# A minibinder for a Brachybacterium WXG100 protein

The target is a WXG100 family type VII secretion target from Brachybacterium.

Target sequence: MAKKGMNPDNVRQMAQKINDAADDIMNYYNDAKGKVTDLDWTGEDRDDYVSTFEGDLQQQVQKVQQAAQDLAERADSNAKEQEQASSK

Starting binder: SAEEKAMLITATLKPKIYPKFGKLGAVFDRLIELIEELKEDDDEDDEDGKEIRKQVKQIKSARKKLYAILFPLASDSKLEKLADIYEDAQSDDD

The predicted pose of the binder on its target:
């Protein structure tokens, strides 16, 4: 729901959903990593792909999780400040 | 060659792995949707709206890089559609 007017509860609910999705991304990445390493596949091409998967891809997933957590935290802080400003 | 390597990777991953990649893509899409709702009307425009937009762009870039690693032969538009094709509605997921 749009935040026009004063609706900090909806902003906090969106922040929580964002955090939950970030956790799900990490969980599905770990599941995919297990499946990739479990393949009946050997050789230098496999080792290169797994290295990219565990290096570059893990870094991207971590960046997404961190960015989502930062956005959720900012949204929660802004909702809290809006409530406090209205109360004062 | 790079193309032959990408074809080998695709053939190796497709039978068992691609459905799990679809679940990951579906959650990325949901995350981006949630953040775009927040960005469109958020109260942070007056302080750090530019930084929020930068972080949304980074999340979209990470999704694209993830799919490029997972599907090395796919185009950009196909990478965005692959989450829909491999979504977790399949009962094949343990």
């Amino acid at each position: 729901m749009a935040k026009k007017g004063m609706n900090p509860d909806n902003v906090r609910q969106m922040a929580q959903k964002i955090n939950d999705a970030a956790d799900d991304i990490m969980n599905y990445y770990n599941d995919a990593k297990g499946k990739v390493t479990d393949l009946d596949w050997t050789g230098e091409d496999r080792d290169d792909y797994v290295s990219t998967f565990e290096g570059d891809l893990q870094q991207q997933v971590q960046k997404v999780q961190q960015a989502a957590q930062d956005l959720a935290e900012r949204a929660d802080s802004n909702a809290k400040e809006q409530e406090q400003a209205s109360s004062k | 060659s790079a193309e032959e390597k990408a074809m080998l990777i695709t053939a190796t991953l497709k039978p068992k792995i691609y459905p799990k990649f679809g679940k990951l893509g579906a959650v990325f899409d949901r995350l981006i949707e949630l953040i775009e709702e927040l960005k469109e009307d958020d109260d942070e425009d007056d302080e750090d709206g530019k930084e929020i937009r930068k972080q949304v762009k980074q999340i979209k870039s990470a999704r694209k890089k993830l799919y490029a690693i997972l599907f090395p032969l796919a185009s950009d538009s196909k990478l965005e559609k692959l989450a829909d094709i491999y979504e977790d509605a399949q009962s094949d997921d343990d």

Every structure and binding verdict here comes from computation rather than experiment.

## Contacts along both binder helices

The first variant combines L13I, V27L and L38F. Binder Leu13 rests on target Tyr49, Val27 on Ala21, Asp24, Ile25 and Tyr28, and Leu38 on Met14 and Ala75. Against the starting design, our running best, the prediction is worse. No reliable placement emerges, so although all three residues stay hydrophobic, their new shapes may fit poorly.

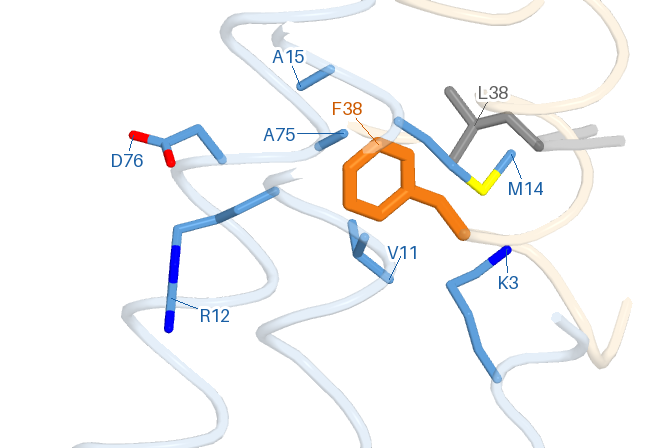
L38F overlaid on the earlier pose near target Met14 and Ala75, with the old side chain gray, the new one orange and target residues blue. These views use one predicted model apiece and draw its polar contacts as dashes; only those that persist from model to model count as bonds in the text.

Next come D41I, Q55T and K65E. Binder Asp41 hydrogen-bonds through the backbone to target Lys3, Gln55 touches Ala67 and Leu71, and Lys65 lies against Gln60 and forms a salt bridge with Asp56. The model reports impaired binding and cannot settle on a pose. Glutamate might repel target Asp56, but its effect is not isolated.

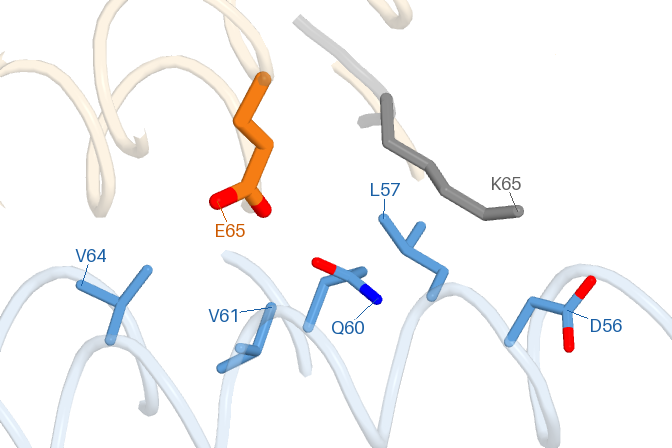
K65E overlaid on the earlier pose near target Asp56 and Gln60.

K65N alone changes that same salt-bridging lysine. The target is expected to be bound about as well as by the running best, which stays. Asn65 only grazes target Leu57 and Gln60, and binder Phe21 loses touch with Val36. The salt bridge appears dispensable.

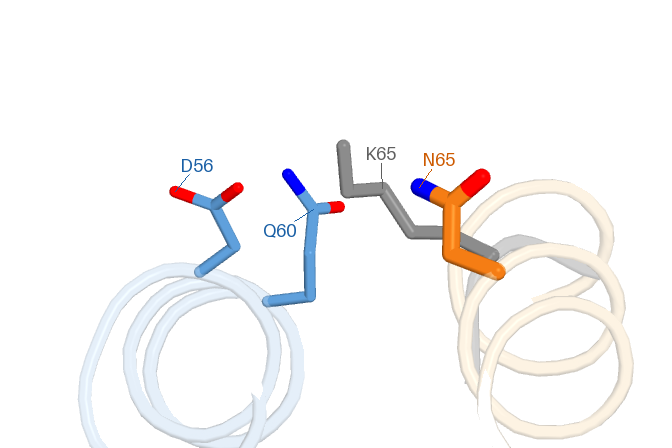
K65N with target Asp56 and Gln60.

## Helix 1 and the target's Met14 and Ile18

L34Y replaces a leucine lying against target Lys17 and Ile18. Predicted binding is worse than for the running best. No dependable complex forms, perhaps because the larger, hydroxyl-bearing ring cannot fit where leucine does.

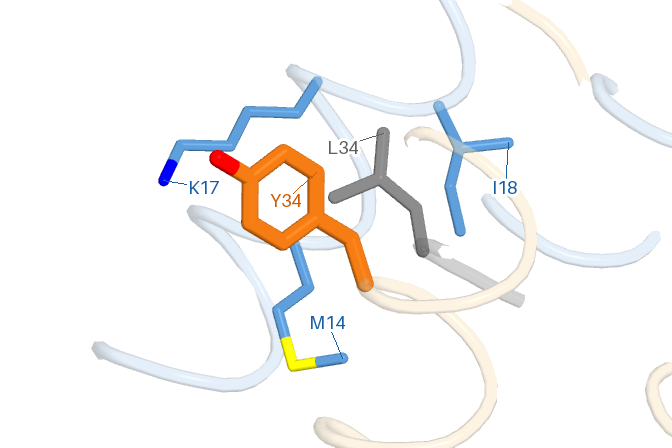
L34Y overlaid on the earlier pose near target Lys17 and Ile18.

L13Q, F28L and Q55T alter binder residues that touch target Tyr49, Ile25 and Val64, and Ala67 and Leu71, respectively. The model gives weaker binding, with the pose uncertain. A more polar residue and two smaller ones could all reduce hydrophobic contact.

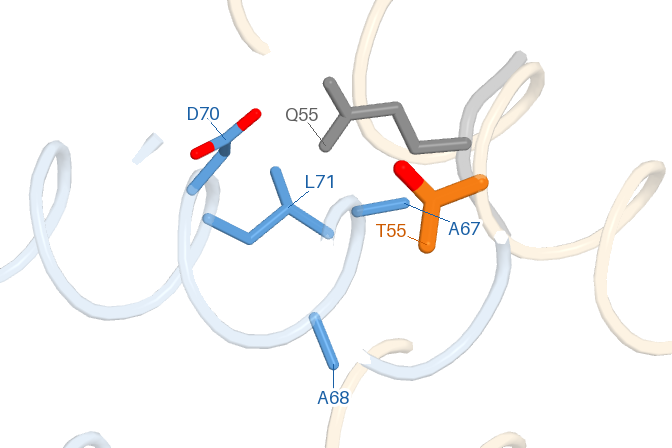
Q55T with target Ala67 and Leu71.

Another variant brings I35V, L38A and A62F. Binder Ile35 meets target Ile18 and Leu71, Leu38 meets Met14 and Ala75, and Ala62 meets Gln60. The target should be held less well, according to the prediction. The placement is unresolved, but trimming neighboring side chains could leave a cavity, and phenylalanine could crowd target Gln60.

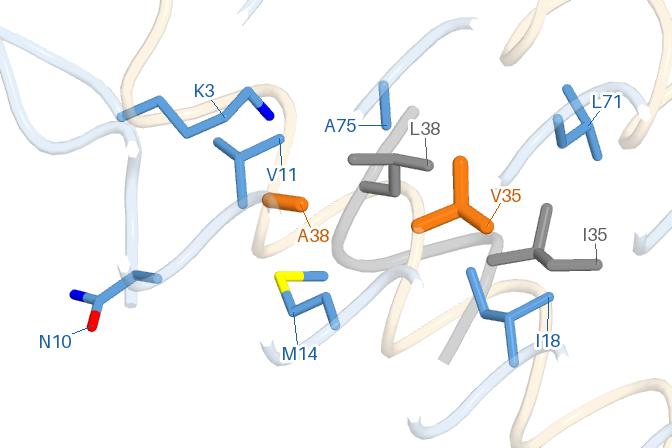
L38A and I35V overlaid on the earlier pose near target Met14, Ile18, Leu71 and Ala75.

L34Y returns with D48E and L70A. Binder Leu34 touches target Lys17 and Ile18, Asp48 pairs with Arg74, and Leu70 contacts Phe53. The computed result is worse, again without a trustworthy pose. Since L34Y loses alone, this says little about its companions.

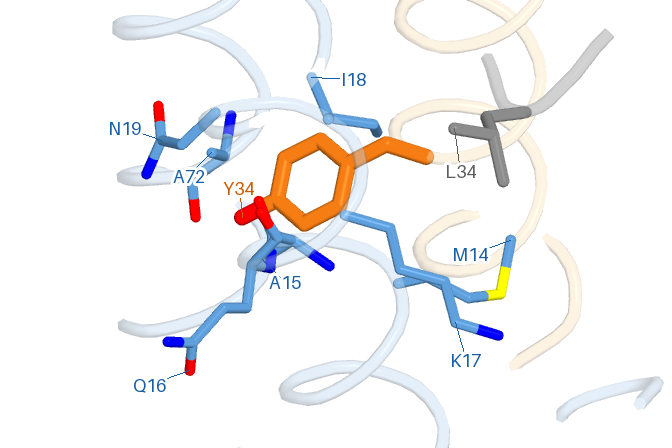
L34Y overlaid on the earlier pose near target Met14, Lys17 and Ile18.

F21L, L31P and E37Q arrive together. Binder Phe21 sits against target Ala32, Val36 and Phe53, Leu31 against Ile18, Ala21, Ile25 and Ala68, and Glu37 brushes Lys3 and Met14. Modelled binding suffers, and no clear docking emerges. Proline is a natural suspect because it cannot donate the backbone hydrogen bond a helix needs.

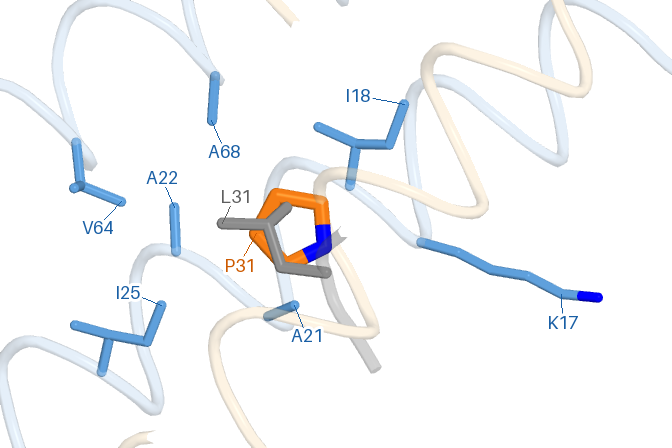
L31P overlaid on the earlier pose near target Ile18, Ala21, Ile25 and Ala68.

L38Q changes only the leucine touching target Met14 and Ala75. The target is predicted to be bound less well, and the binder finds no convincing position. Glutamine is similar in size, so its polar amide probably suits this greasy patch poorly.

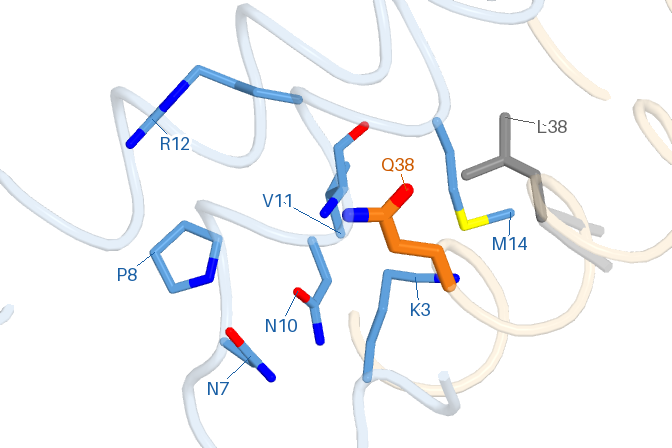
L38Q overlaid on the earlier pose near target Val11 and Met14.

## The end of helix 1 and its loop

D42Q replaces a binder loop aspartate that skims target Lys3. The prediction is far better, and this variant becomes the running best. Gln42 lightly touches target Lys3 and Asn78, binder Lys20 gains packing against Asp31, and Lys65 loses its contact and salt bridge with Asp56. These modest shifts do not explain so large a gain, though removing a charge from a very acidic loop may help.

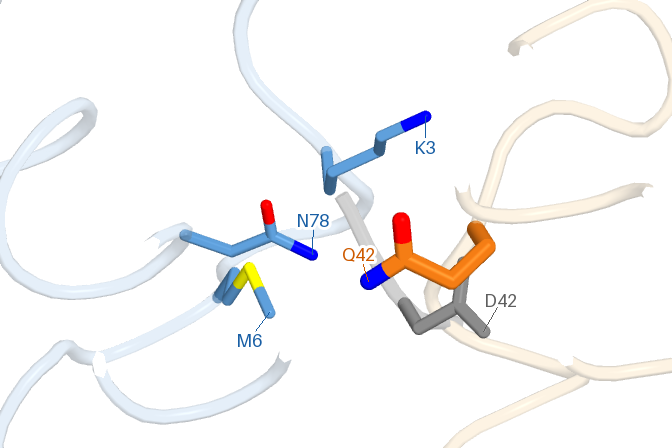
D42Q with target Lys3, Met6 and Asn78.

With Gln42 carried forward, L38E revisits the leucine against target Met14 and Ala75. The model reports far weaker binding and no credible pose. Burying a charge is costly, which fits the idea that this site needs a nonpolar residue.

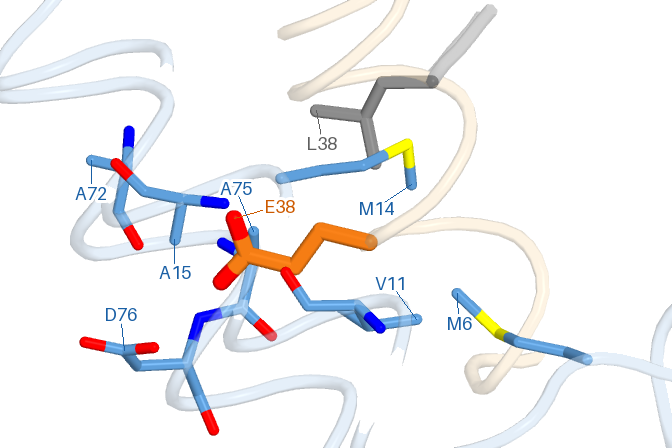
L38E overlaid on the earlier pose near target Val11, Met14 and Ala75.

## The target's aromatic residues and Arg74

T12V, V27I and L70H follow. Binder Thr12 touches target Trp41, Val27 touches Ala21, Asp24, Ile25 and Tyr28, and Leu70 touches Phe53. The target is expected to be bound far less well, with no firm placement. Extra bulk at 27 or polarity at 70 might be responsible, but the mutations cannot be separated.

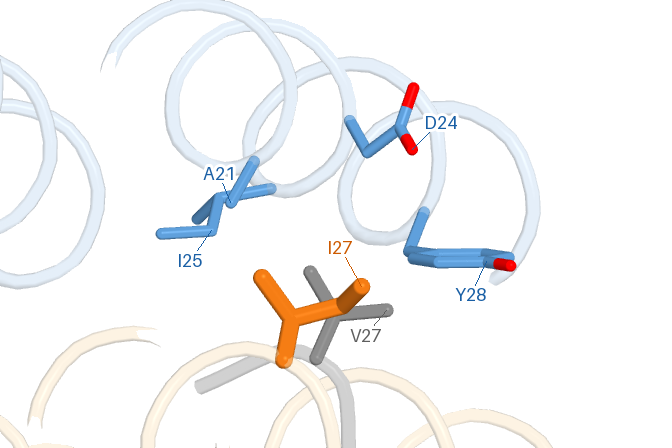
V27I with target Ala21, Asp24, Ile25 and Tyr28.

In L8M, D43E and E51R, binder Leu8 grazes target Asp45, Asp43 has no steady partner, and Glu51 lies against Arg74. Predicted binding is worse than for the running best. Met8 and Glu43 add no contacts, and binder Ile59 loses target Ala67. Arg51 still touches target Arg74, where like charges may repel.

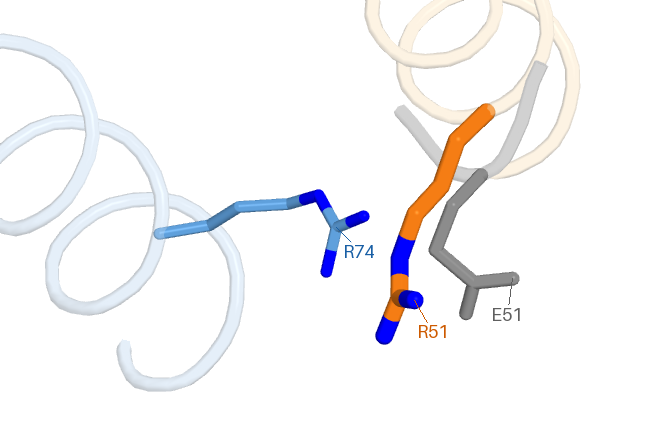
E51R with target Arg74.

E51R next appears with D48L and I69M. Binder Asp48 and Glu51 both engage target Arg74, the former by a salt bridge. Ile69 touches Tyr49, Thr52 and Leu57, with a backbone hydrogen bond to Tyr49. The model gives far better binding, and all three mutations enter the running best.

Leu48 now lies against target Leu71 and Arg74, Arg51 reaches Leu71 while staying near Arg74, and Met69 exchanges Leu57 for Phe53. Binder Leu13 also gains target Leu39 and Trp41, while Thr12 loses Trp41 and Phe28 loses Val64. Better hydrophobic packing plausibly outweighs the lost salt bridge, though no single mutation can claim the credit.

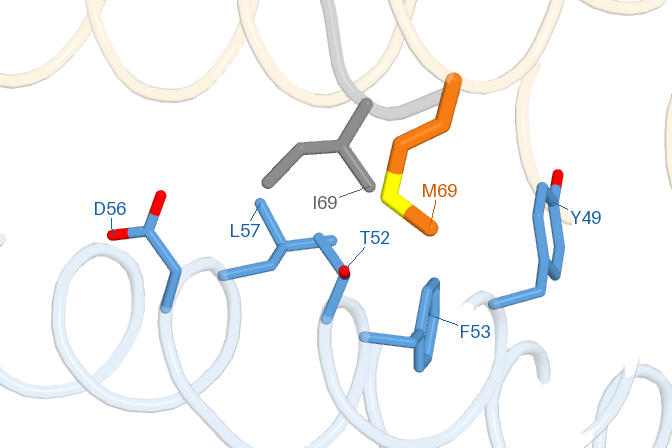
I69M with target Tyr49, Thr52, Phe53 and Leu57.

## The long face of helix 1

L24T, L34A and E44M come next. Binder Leu24 spans target Ile25, Tyr28 and Tyr29, Leu34 touches Lys17 and Ile18, and Glu44 has no lasting contact. The target is predicted to be bound far more weakly. Thr24 retains only Tyr28, Ala34 keeps its partners with less side chain, and Met44 stays unengaged. Thinner packing is a likely cause, despite a new salt bridge from binder Arg30 to target Asp24.

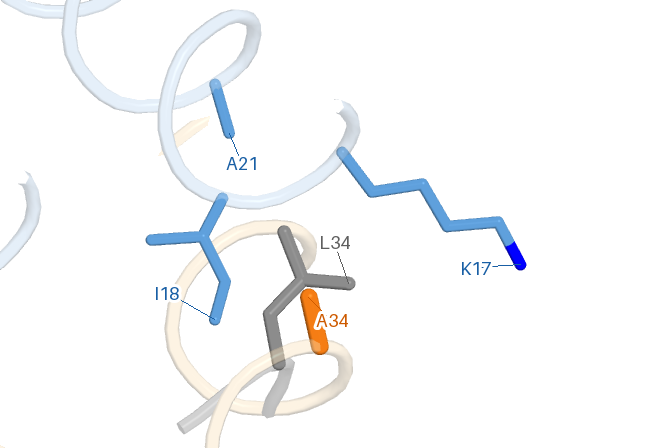
L34A with target Lys17, Ile18 and Ala21.

I17V, L31A and D43Y change an isoleucine touching target Val36 and Leu39, a leucine touching Ala21, Ile25 and Ala68, and an unengaged loop aspartate. The computed outcome is far worse. Val17 trades Leu39 for Lys35, Ala31 merely brushes Ala21 and Ile25, and binder Leu13 loses Leu39 and Trp41. Tyr43 reaches target Met6 and Val11, but apparently cannot offset the losses along the helix.

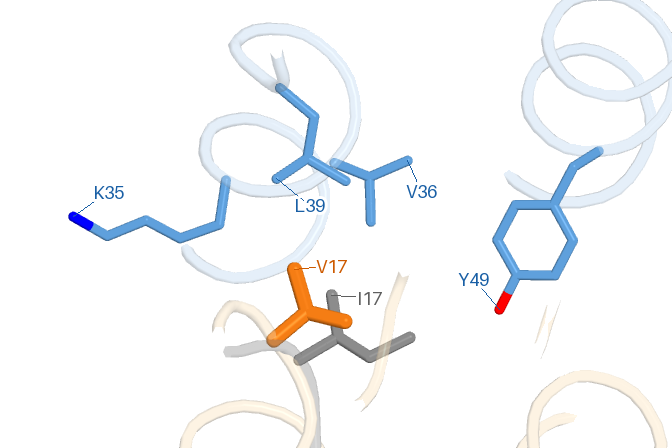
I17V with target Lys35, Val36, Leu39 and Tyr49.

I9F, G22K and D41V span the helix. Binder Ile9 touches target Trp41, Gly22 has no steady partner, and Asp41 touches Met14. The model reports improved binding, and all three join the running best. Phe9 contacts both Trp41 and Tyr49, Val41 covers Lys4, Gly5 and Met14, and binder Gln42 gains target Val11. Added packing at both ends may help, and Lys22, though unengaged, could steady the helix better than glycine.

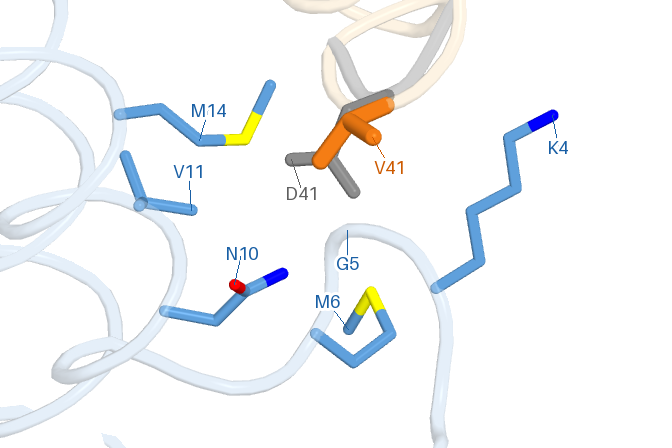
D41V with target Lys4, Gly5 and Met14.

K20A shortens a lysine lying along target Asp31, Ala32 and Lys35. The target is expected to be bound about as well as before, so the running best keeps Lys20. Ala20 touches only Ala32, suggesting that the long side chain contributes little.

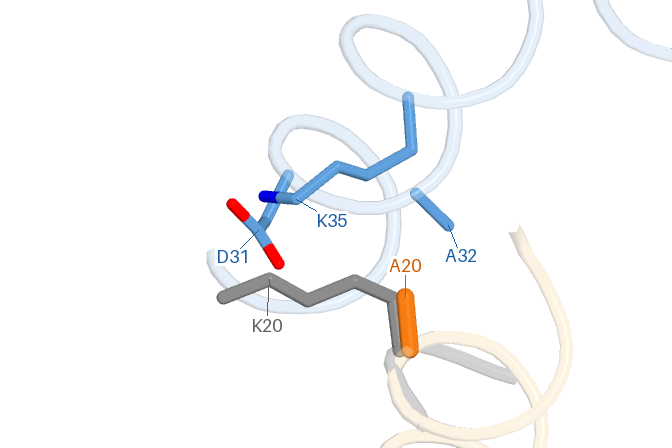
K20A with target Asp31, Ala32 and Lys35.

## What this target wants

The best design carries I9F, G22K, D41V, D42Q, D48L, E51R and I69M. It is predicted to bind far better than the start, with a confidently modelled interface.

Final binder: SAEEKAMLFTATLKPKIYPKFKKLGAVFDRLIELIEELKEVQDEDDELGKRIRKQVKQIKSARKKLYAMLFPLASDSKLEKLADIYEDAQSDDD

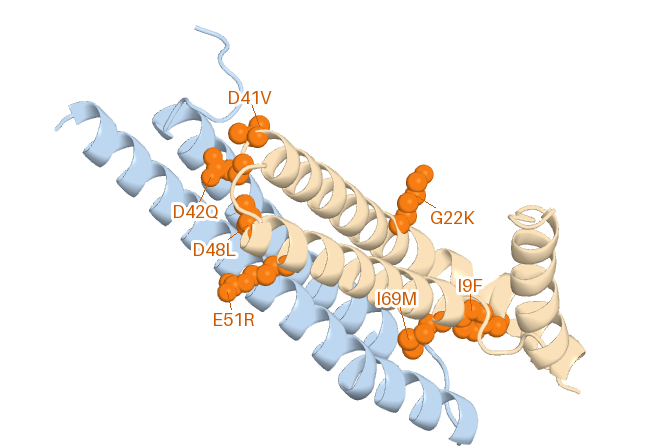
The final complex, with the target pale blue, the binder pale orange and side chains that differ from the start as orange spheres.

The predictions favor a long hydrophobic stripe on helix 1. The clearest preferences are for binder Leu34 against target Lys17 and Ile18, and Leu38 against Met14, Ile18 and Ala75. Ile17, Phe21, Leu24, Val27, Leu31 and Ile35 extend the stripe, though they were only changed in groups.

Around it, the predictions favor neutral glutamine at binder position 42. With less certainty about each residue's share, they also favor an aromatic at 9 beside target Trp41 and Tyr49, nonpolar residues at 41 and 48, and methionine at 69 reaching target Phe53. Binder Lys20 and Lys65 appear replaceable by small neutral residues.

The changes to avoid, on these predictions, are a polar or charged residue at 38, tyrosine at 34, and probably proline or smaller side chains within the stripe. Close nonpolar fit seems to matter more here than preserving salt bridges.